# Designing a Minibinder Against the ATP Synthase Epsilon Chain

The target is the epsilon chain of a bacterial ATP synthase, the enzyme that makes ATP. The binder is a 65-residue protein with three helices.

Target sequence: MTDRFLLSVLTPDTKIFDGSVDHVAVSGDQGEFGVLPGHYPYITAVRPGALSLETKDGKQVWAVGPGFAQVAAEKVSIVVSSCRPVADIDVEASKQALAQAEKVLLDASPGDSEYADAEIEAAIALGEIVAAERLQG

Starting binder sequence: MDYKKEFIKLYVKIALHFNLFDEDGKYTEEEYEELGIELISDFTEEQLIEGYRNALRIIKLIEKQ

Computed backbone of the complex, before any changes:
Amino acid sequence: MTDRFLLSVLTPDTKIFDGSVDHVAVSGDQGEFGVLPGHYPYITAVRPGALSLETKDGKQVWAVGPGFAQVAAEKVSIVVSSCRPVADIDVEASKQALAQAEKVLLDASPGDSEYADAEIEAAIALGEIVAAERLQG
Amino acid sequence: MDYKKEFIKLYVKIALHFNLFDEDGKYTEEEYEELGIELISDFTEEQLIEGYRNALRIIKLIEKQ
């Protein structure tokens, strides 16, 4: 018997994945953890880092920004601010993007749209660095 | 700020935008509100603040489309 479940991975721009999986893991406050359907719905935070999933066809790994996982009896929905294949990530470009975003955060006021944009950009870049380095290390 | 109330407002917007839980799109705004309240019923204040921040980041990206 195979205990597969439905998974959707969504960003504001597009649906990244929609299908049946054997396993999905995301980053939380204690590191990577598996997300499984349960008896009652629940929600949990997703932190910048790796999202990995396993299908019959193999393993896929993505870099994600912050978001949440919403879990139902037979379906997991993961909504994240960004989602890119880890193989597409240029870690040095991500480090430069993080440094640039952090520079903006130092100069801007928290109420400004520029501050909010930089905060999102920093979180996305951090997720890319963490995901790429964990997979390589 | 009431992080529980504010998170629920953002969660409902996100859930409606993506049709979470309900591929037929039949969940009403009120049903998502009730679900959101249940989902966070045992959250600590730290979990509420984190959830709110994450939901806000997602909403701002949706609004930039």

Every structure here, and every verdict on binding, is computed from predicted models; nothing has been measured in a lab.

## The site

The binder sits across a strand-rich face of the target and reaches a nearby helix. In the starting model, Phe18 and Leu20 of the binder meet target residues such as Leu10, Phe68 and Val79. Binder Leu39 covers the target's Pro41, Tyr42 and Ile43. Helix 3 runs along the other side, where Ile58 and Leu61 are buried and charged residues pair with the target's Arg47, Asp117 and Glu119.

Candidates are tried one after another, each built on the working design, meaning the best so far.

## Helix 3 against strand and helix

The first candidate is F7H + N54A + L61M. In the working design, Phe7 on helix 1 lightly touches the target's Ile43. On helix 3, Asn54 hydrogen-bonds to the backbone of Val46 and Gly67, and Leu61 sits against Pro12, Ser81 and Ile120. With F7H + N54A + L61M in place, the binder is predicted to fall far short of the working design, which stays as it was. The modelled pose is too uncertain to read new contacts. Alanine cannot make asparagine's side-chain hydrogen bonds, which may contribute, but the three swaps can't be separated.

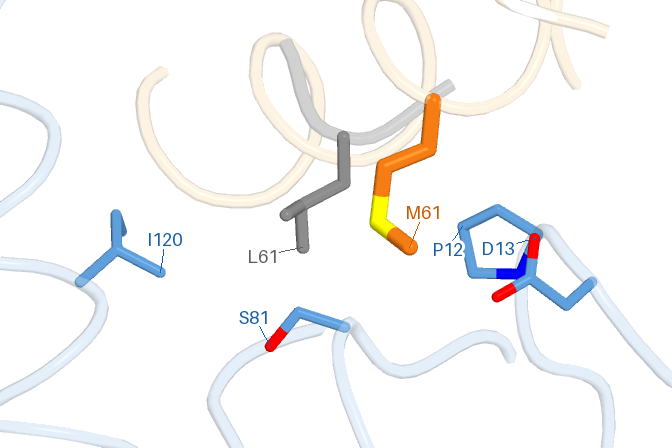
Close-up of L61M near the target's Pro12, Asp13, Ser81 and Ile120, with the old side chain gray, the new one orange and target residues blue. In every panel, a dashed line is a polar contact in that particular model; the discussion ignores those that don't recur across predictions.

Next is I58Y, a single swap on helix 3. Ile58 rests on the target's Val79 and Val80. I58Y, applied to this binder, is predicted to yield a much looser binder of the target, so the working design is unchanged. Again no reliable pose emerges. Tyrosine is larger than isoleucine and carries a polar hydroxyl, which probably suits this greasy spot poorly.

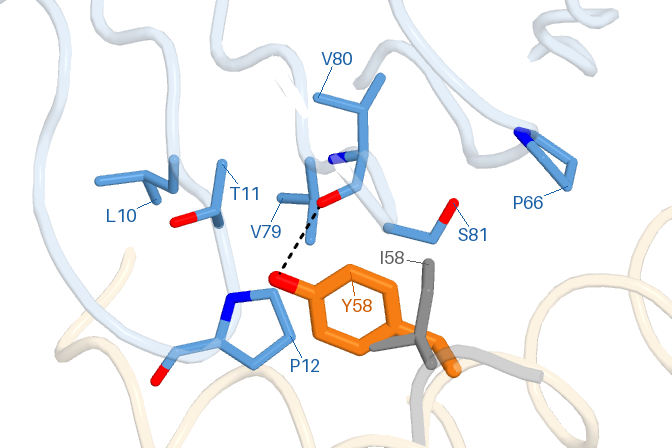
Close-up of I58Y near the target's Leu10, Thr11, Pro12, Pro66, Val79, Val80 and Ser81.

The same swap returns in L20T + I58Y + Q65N. Leu20, in the loop after helix 1, touches the target's Phe68, Gln70 and Val79; Gln65, at the binder's end, hydrogen-bonds to Asp13. In terms of binding the target, L20T + I58Y + Q65N presumably makes the binder far inferior to the working design, which is kept. The contacts can't be trusted here either. I58Y alone is already predicted to do great harm, so the other two swaps remain unjudged.

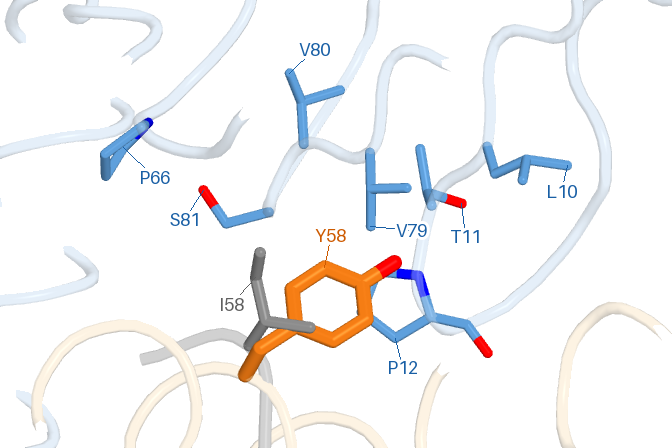
Close-up of I58Y, here combined with L20T and Q65N, near the target's Leu10, Thr11, Pro12, Pro66, Val79, Val80 and Ser81.

## Helix 2 and the end of helix 3

L35E + L39I changes helix 2. Leu35 has no steady target contact, while Leu39 packs against Pro41, Tyr42 and Ile43. Scored as a variant, L35E + L39I gets a computed verdict of strongly detrimental, and the working design stands. Ile39 keeps all three of the old contacts, Glu35 only grazes the target's Gln70, and Leu20 loses Val79. Those changes look too small to explain the size of the drop.

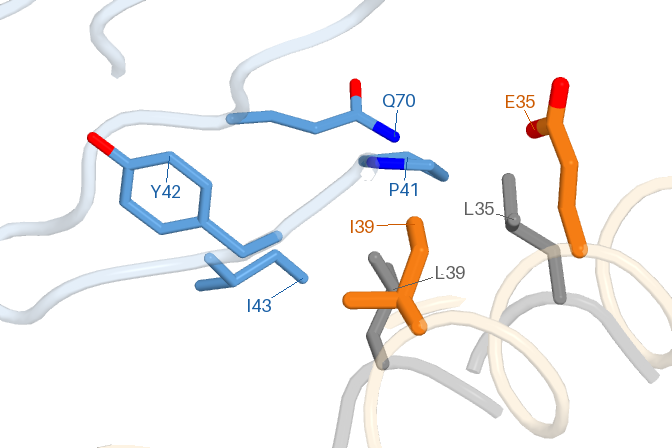
Close-up of L35E and L39I near the target's Pro41, Tyr42, Ile43 and Gln70.

L61N tests helix 3 near its end, where Leu61 touches the target's Pro12, Ser81 and Ile120. With L61N in place, the binder is predicted to underperform the working design, which carries on. Asn61 still meets Pro12 and gains a hydrogen bond to the backbone of Ser81, but it loses Ile120. Elsewhere, the salt bridges from Glu23 to Lys75 and from Lys64 to Asp117 disappear. A polar side chain is probably a poor trade for leucine beside Ile120.

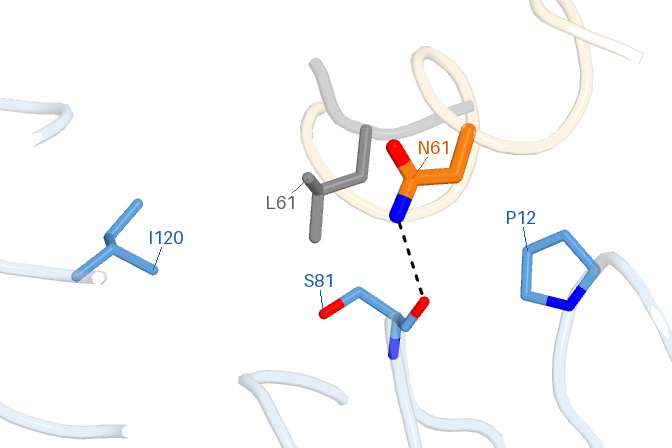
Close-up of L61N near the target's Pro12, Ser81 and Ile120.

## Greasy contacts, trimmed

F7I + L20V + F43L swaps three hydrophobic residues for others. Phe7 lightly touches the target's Ile43, Phe43 packs on that same residue, and Leu20 covers Phe68, Gln70 and Val79. F7I + L20V + F43L, applied to this binder, is predicted to yield a far looser binder of the target; none of the three is kept. Leu43 still reaches Ile43, but Ile7 has no steady contact and Val20 only brushes Gln70 and Ser77. Valine's shorter side chain may be part of the reason.

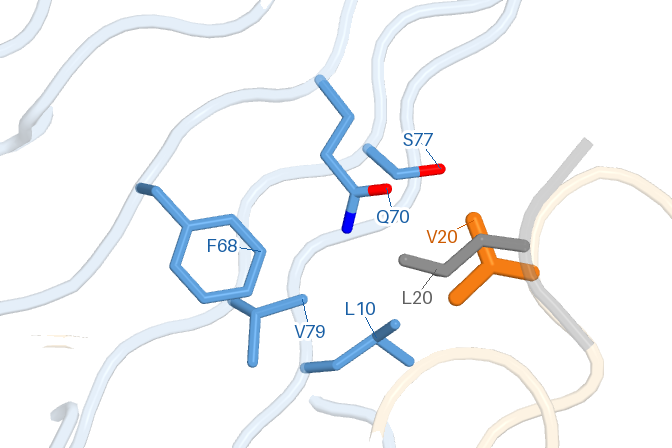
Close-up of L20V near the target's Leu10, Phe68, Gln70, Ser77 and Val79.

I58V returns to the residue resting on the target's Val79 and Val80. In terms of binding the target, I58V presumably makes the binder far inferior to the working design, so Ile58 stays. Val58 holds Val79 but loses Val80, and Glu50 no longer packs on Ala45. Valine is one carbon smaller, so it likely fills this spot less well.

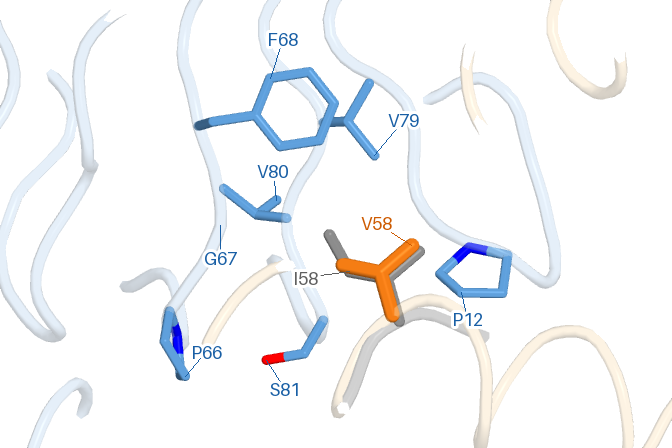
Close-up of I58V near the target's Pro12, Pro66, Gly67, Phe68, Val79, Val80 and Ser81.

## Outer helix 3 and the face of helix 1

L56K concerns a helix 3 residue with no steady target contact. Scored on its own, L56K draws a predicted verdict of inconsequential, and the working design keeps Leu56. Lys56 doesn't touch the target either, which fits the result, though nearby Lys60 picks up Ile120.

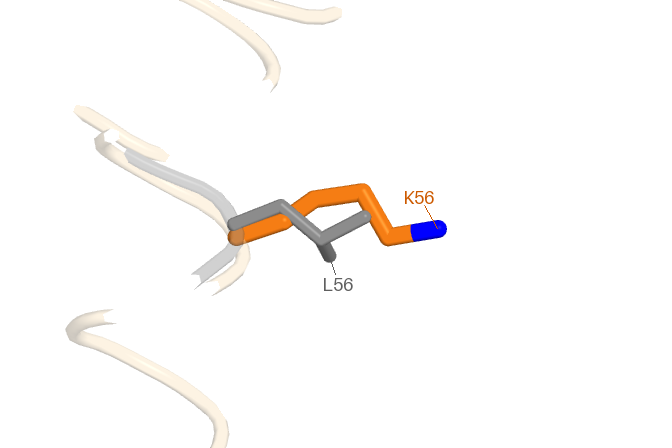
Close-up of L56K, where no target residue is close enough to be drawn.

F18Y adds a hydroxyl on helix 1, where Phe18 packs on the target's Leu10, Thr11 and Val79. With F18Y in place, the binder is predicted to roughly match the working design, which stays with Phe18. Tyr18 keeps Leu10 and Val79 and hydrogen-bonds to the backbone of Thr11. Both rings are aromatic and similar in size, which probably explains the tolerance.

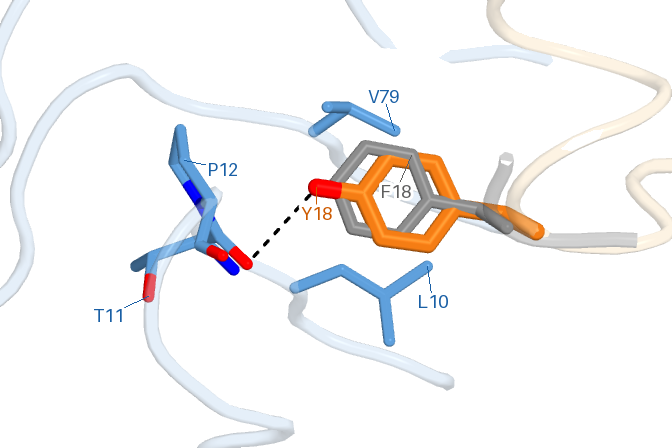
Close-up of F18Y near the target's Leu10, Thr11, Pro12 and Val79.

Y11M + L61H pairs a helix 1 swap with one on helix 3. Tyr11 packs on the target's Ile43 and Gln70 and hydrogen-bonds to Gln70; Leu61 touches Pro12, Ser81 and Ile120. Y11M + L61H, applied to this binder, is predicted to yield a much looser binder of the target, and both old residues stay. The pose is too unsure to show new contacts. Methionine lacks tyrosine's hydroxyl and histidine is more polar than leucine, so either swap could be to blame.

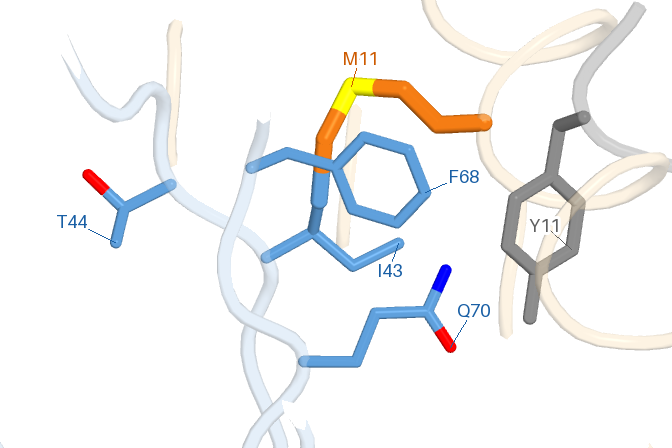
Close-up of Y11M near the target's Ile43, Thr44, Phe68 and Gln70.

## The middle of helix 3

G51L places a side chain where Gly51 has no steady target contact. In terms of binding the target, G51L presumably makes the binder superior to the working design, and it is carried forward. Leu51 packs on the target's Ile43 and Ala45. As a lone swap it can be credited with the predicted gain, likely because it adds hydrophobic contact where glycine offers no side chain.

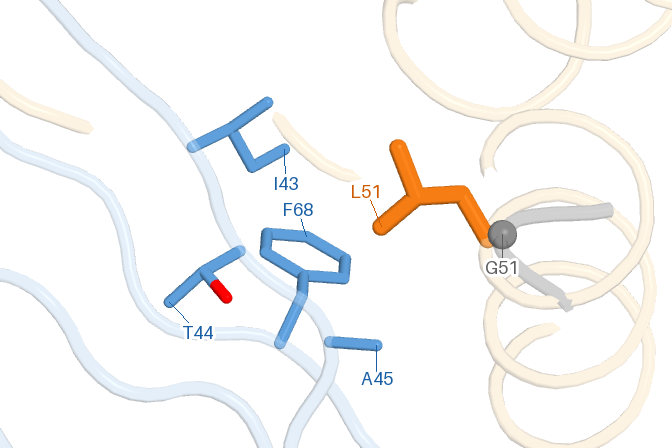
Close-up of G51L near the target's Ile43, Thr44, Ala45 and Phe68.

Built on that, L39F + R57D + I58A alters three contact residues. Leu39 covers the target's Pro41, Tyr42 and Ile43, Arg57 packs on Pro66 and Ile120, and Ile58 now touches Phe68 and Val79. Scored together, L39F + R57D + I58A earns a computed verdict of strongly detrimental; the working design, with Leu51, remains. No dependable pose is left to read. Alanine is much smaller than isoleucine, a plausible part of the loss, but the trio can't be untangled.

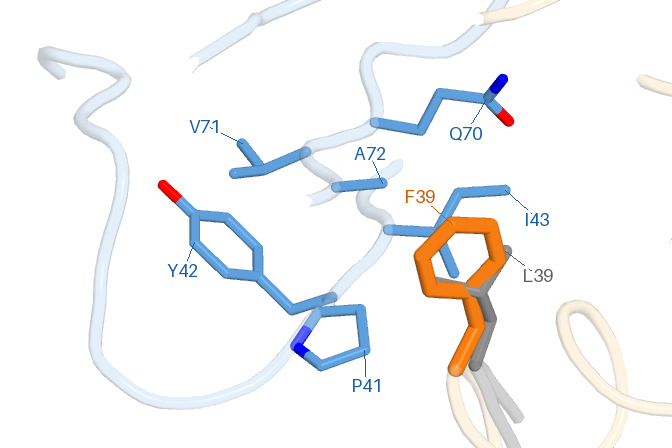
Close-up of L39F near the target's Pro41, Tyr42, Ile43, Gln70, Val71 and Ala72.

## The loop after helix 1

L20A + R53M + Q65F spans the loop, helix 3 and the binder's end. Leu20 now has only light contacts with Leu10, Gln70, Ser77 and Val79 of the target, Arg53 forms a salt bridge with Glu119, and Gln65 hydrogen-bonds to Asp13. With L20A + R53M + Q65F in place, the binder is predicted to underperform the working design, and none is adopted. The backbone of Ala20 hydrogen-bonds to Lys75, Phe65 packs on Asp13, and Met53 has no steady contact. Uncharged methionine can't replace arginine's salt bridge, which may matter, though no swap is isolated.

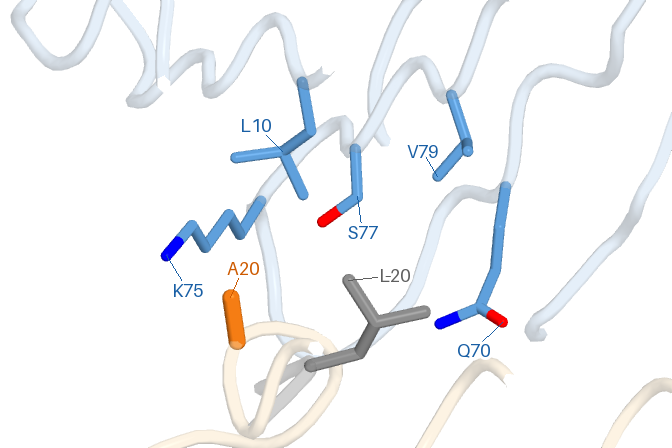
Close-up of L20A near the target's Leu10, Gln70, Lys75, Ser77 and Val79.

F21L changes the neighboring loop residue. Phe21 packs on the target's Gln70, Val71, Ala72, Lys75 and Ser77. F21L, applied to this binder, is predicted to yield a binder about equivalent to the working design, which keeps Phe21. Leu21 retains only Ala72, and Glu23 loses its salt bridge with Lys75, but Leu20 gains Phe68 and a backbone hydrogen bond to Ser77. These shifts may offset one another.

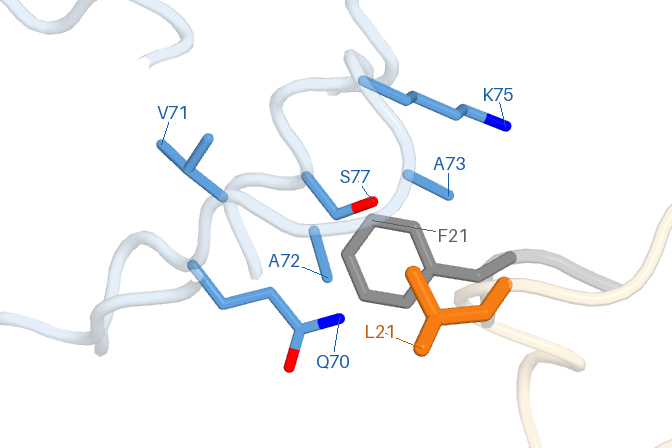
Close-up of F21L near the target's Gln70, Val71, Ala72, Ala73, Lys75 and Ser77.

## Helix 1 and helix 3 together

H17Y + R57M joins two helices. His17 has no steady target contact; Arg57 packs on Pro66 and Ile120. In terms of binding the target, H17Y + R57M presumably makes the binder superior to the working design, and both swaps are carried forward. Tyr17 hydrogen-bonds to the backbone of Pro12, while Met57 keeps Pro66 and Ile120 and adds Glu119. Methionine's hydrophobic side chain probably suits the proline and isoleucine, but the gain can't be divided between the pair.

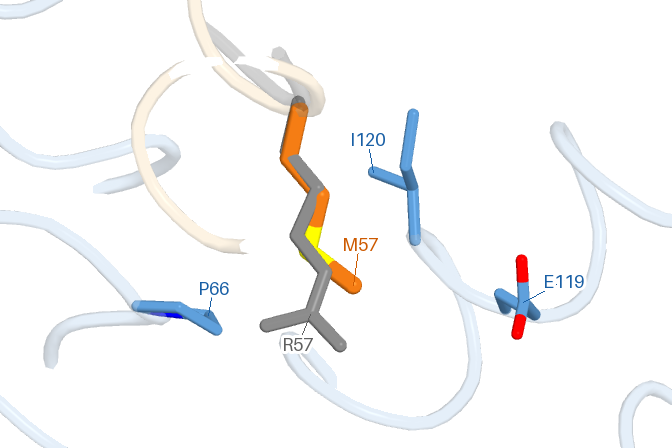
Close-up of R57M near the target's Pro66, Glu119 and Ile120.

## Back to the loops

F21N + Y27K + D42G alters three loop residues. Phe21 packs on the target's Gln70, Val71, Ala72, Lys75 and Ser77; Tyr27 and Asp42 have no steady target contact. Scored as a set, F21N + Y27K + D42G gets a predicted verdict of beneficial, and all three join the working design. Asn21 hydrogen-bonds to Gln70 and Ser77 and to the backbone of Ala72 and Lys75. Its polar amide likely suits these polar partners. Lys27 and Gly42 still don't touch the target, but their share in the gain is unknown.

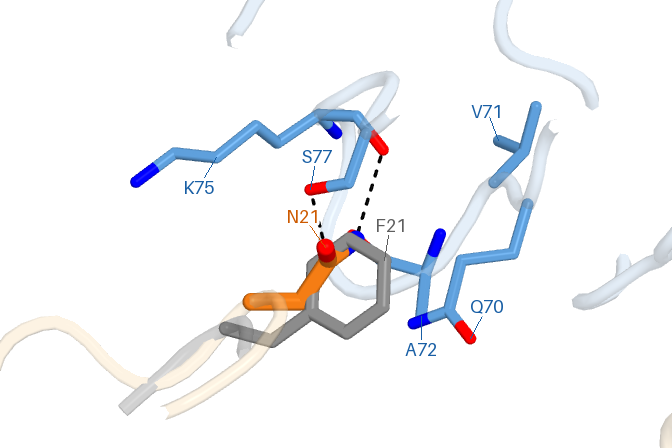
Close-up of F21N near the target's Gln70, Val71, Ala72, Lys75 and Ser77.

## The whole complex

This last candidate is the overall best. It carries G51L, H17Y, R57M, F21N, Y27K and D42G, and is predicted to bind far better than the starting design.

Final binder sequence: MDYKKEFIKLYVKIALYFNLNDEDGKKTEEEYEELGIELISGFTEEQLIELYRNALMIIKLIEKQ

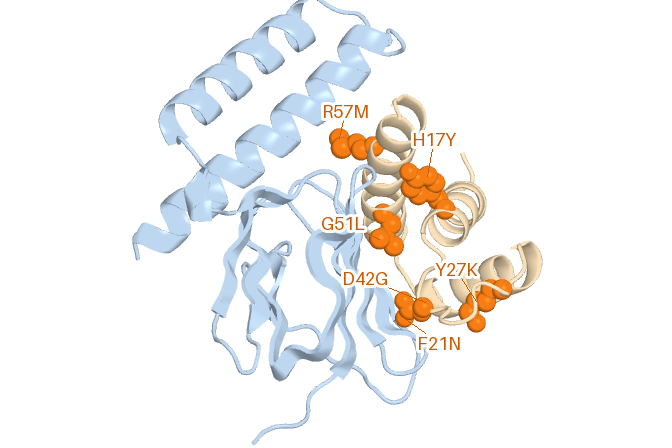
The whole final complex, with the target pale blue, the binder pale orange, and the side chains that differ from the start shown as orange spheres.

## What this target wants from a binder

The predictions favor a hydrophobic core with polar contacts around it. Position 58 is the most demanding: isoleucine suits Val79 and Val80, while tyrosine and valine each do great harm alone. Position 61 favors leucine over asparagine; methionine and histidine appear only in losing combinations. Position 51 rewards leucine against Ile43 and Ala45.

Position 18 wants an aromatic ring, as far as tested, with or without a hydroxyl. Position 21 is more forgiving: leucine matches phenylalanine, and asparagine belongs to a winning set. Tyr17 and Met57 also look favorable, but only as a pair.

Other advice is more tentative. Leu20, Leu39, Tyr11 and Asn54 are best left alone, since every candidate that changes them is predicted to do worse, though always alongside other swaps. Avoid trimming or adding polarity at position 58, and avoid giving up Leu61's contact with Ile120 for a single hydrogen bond.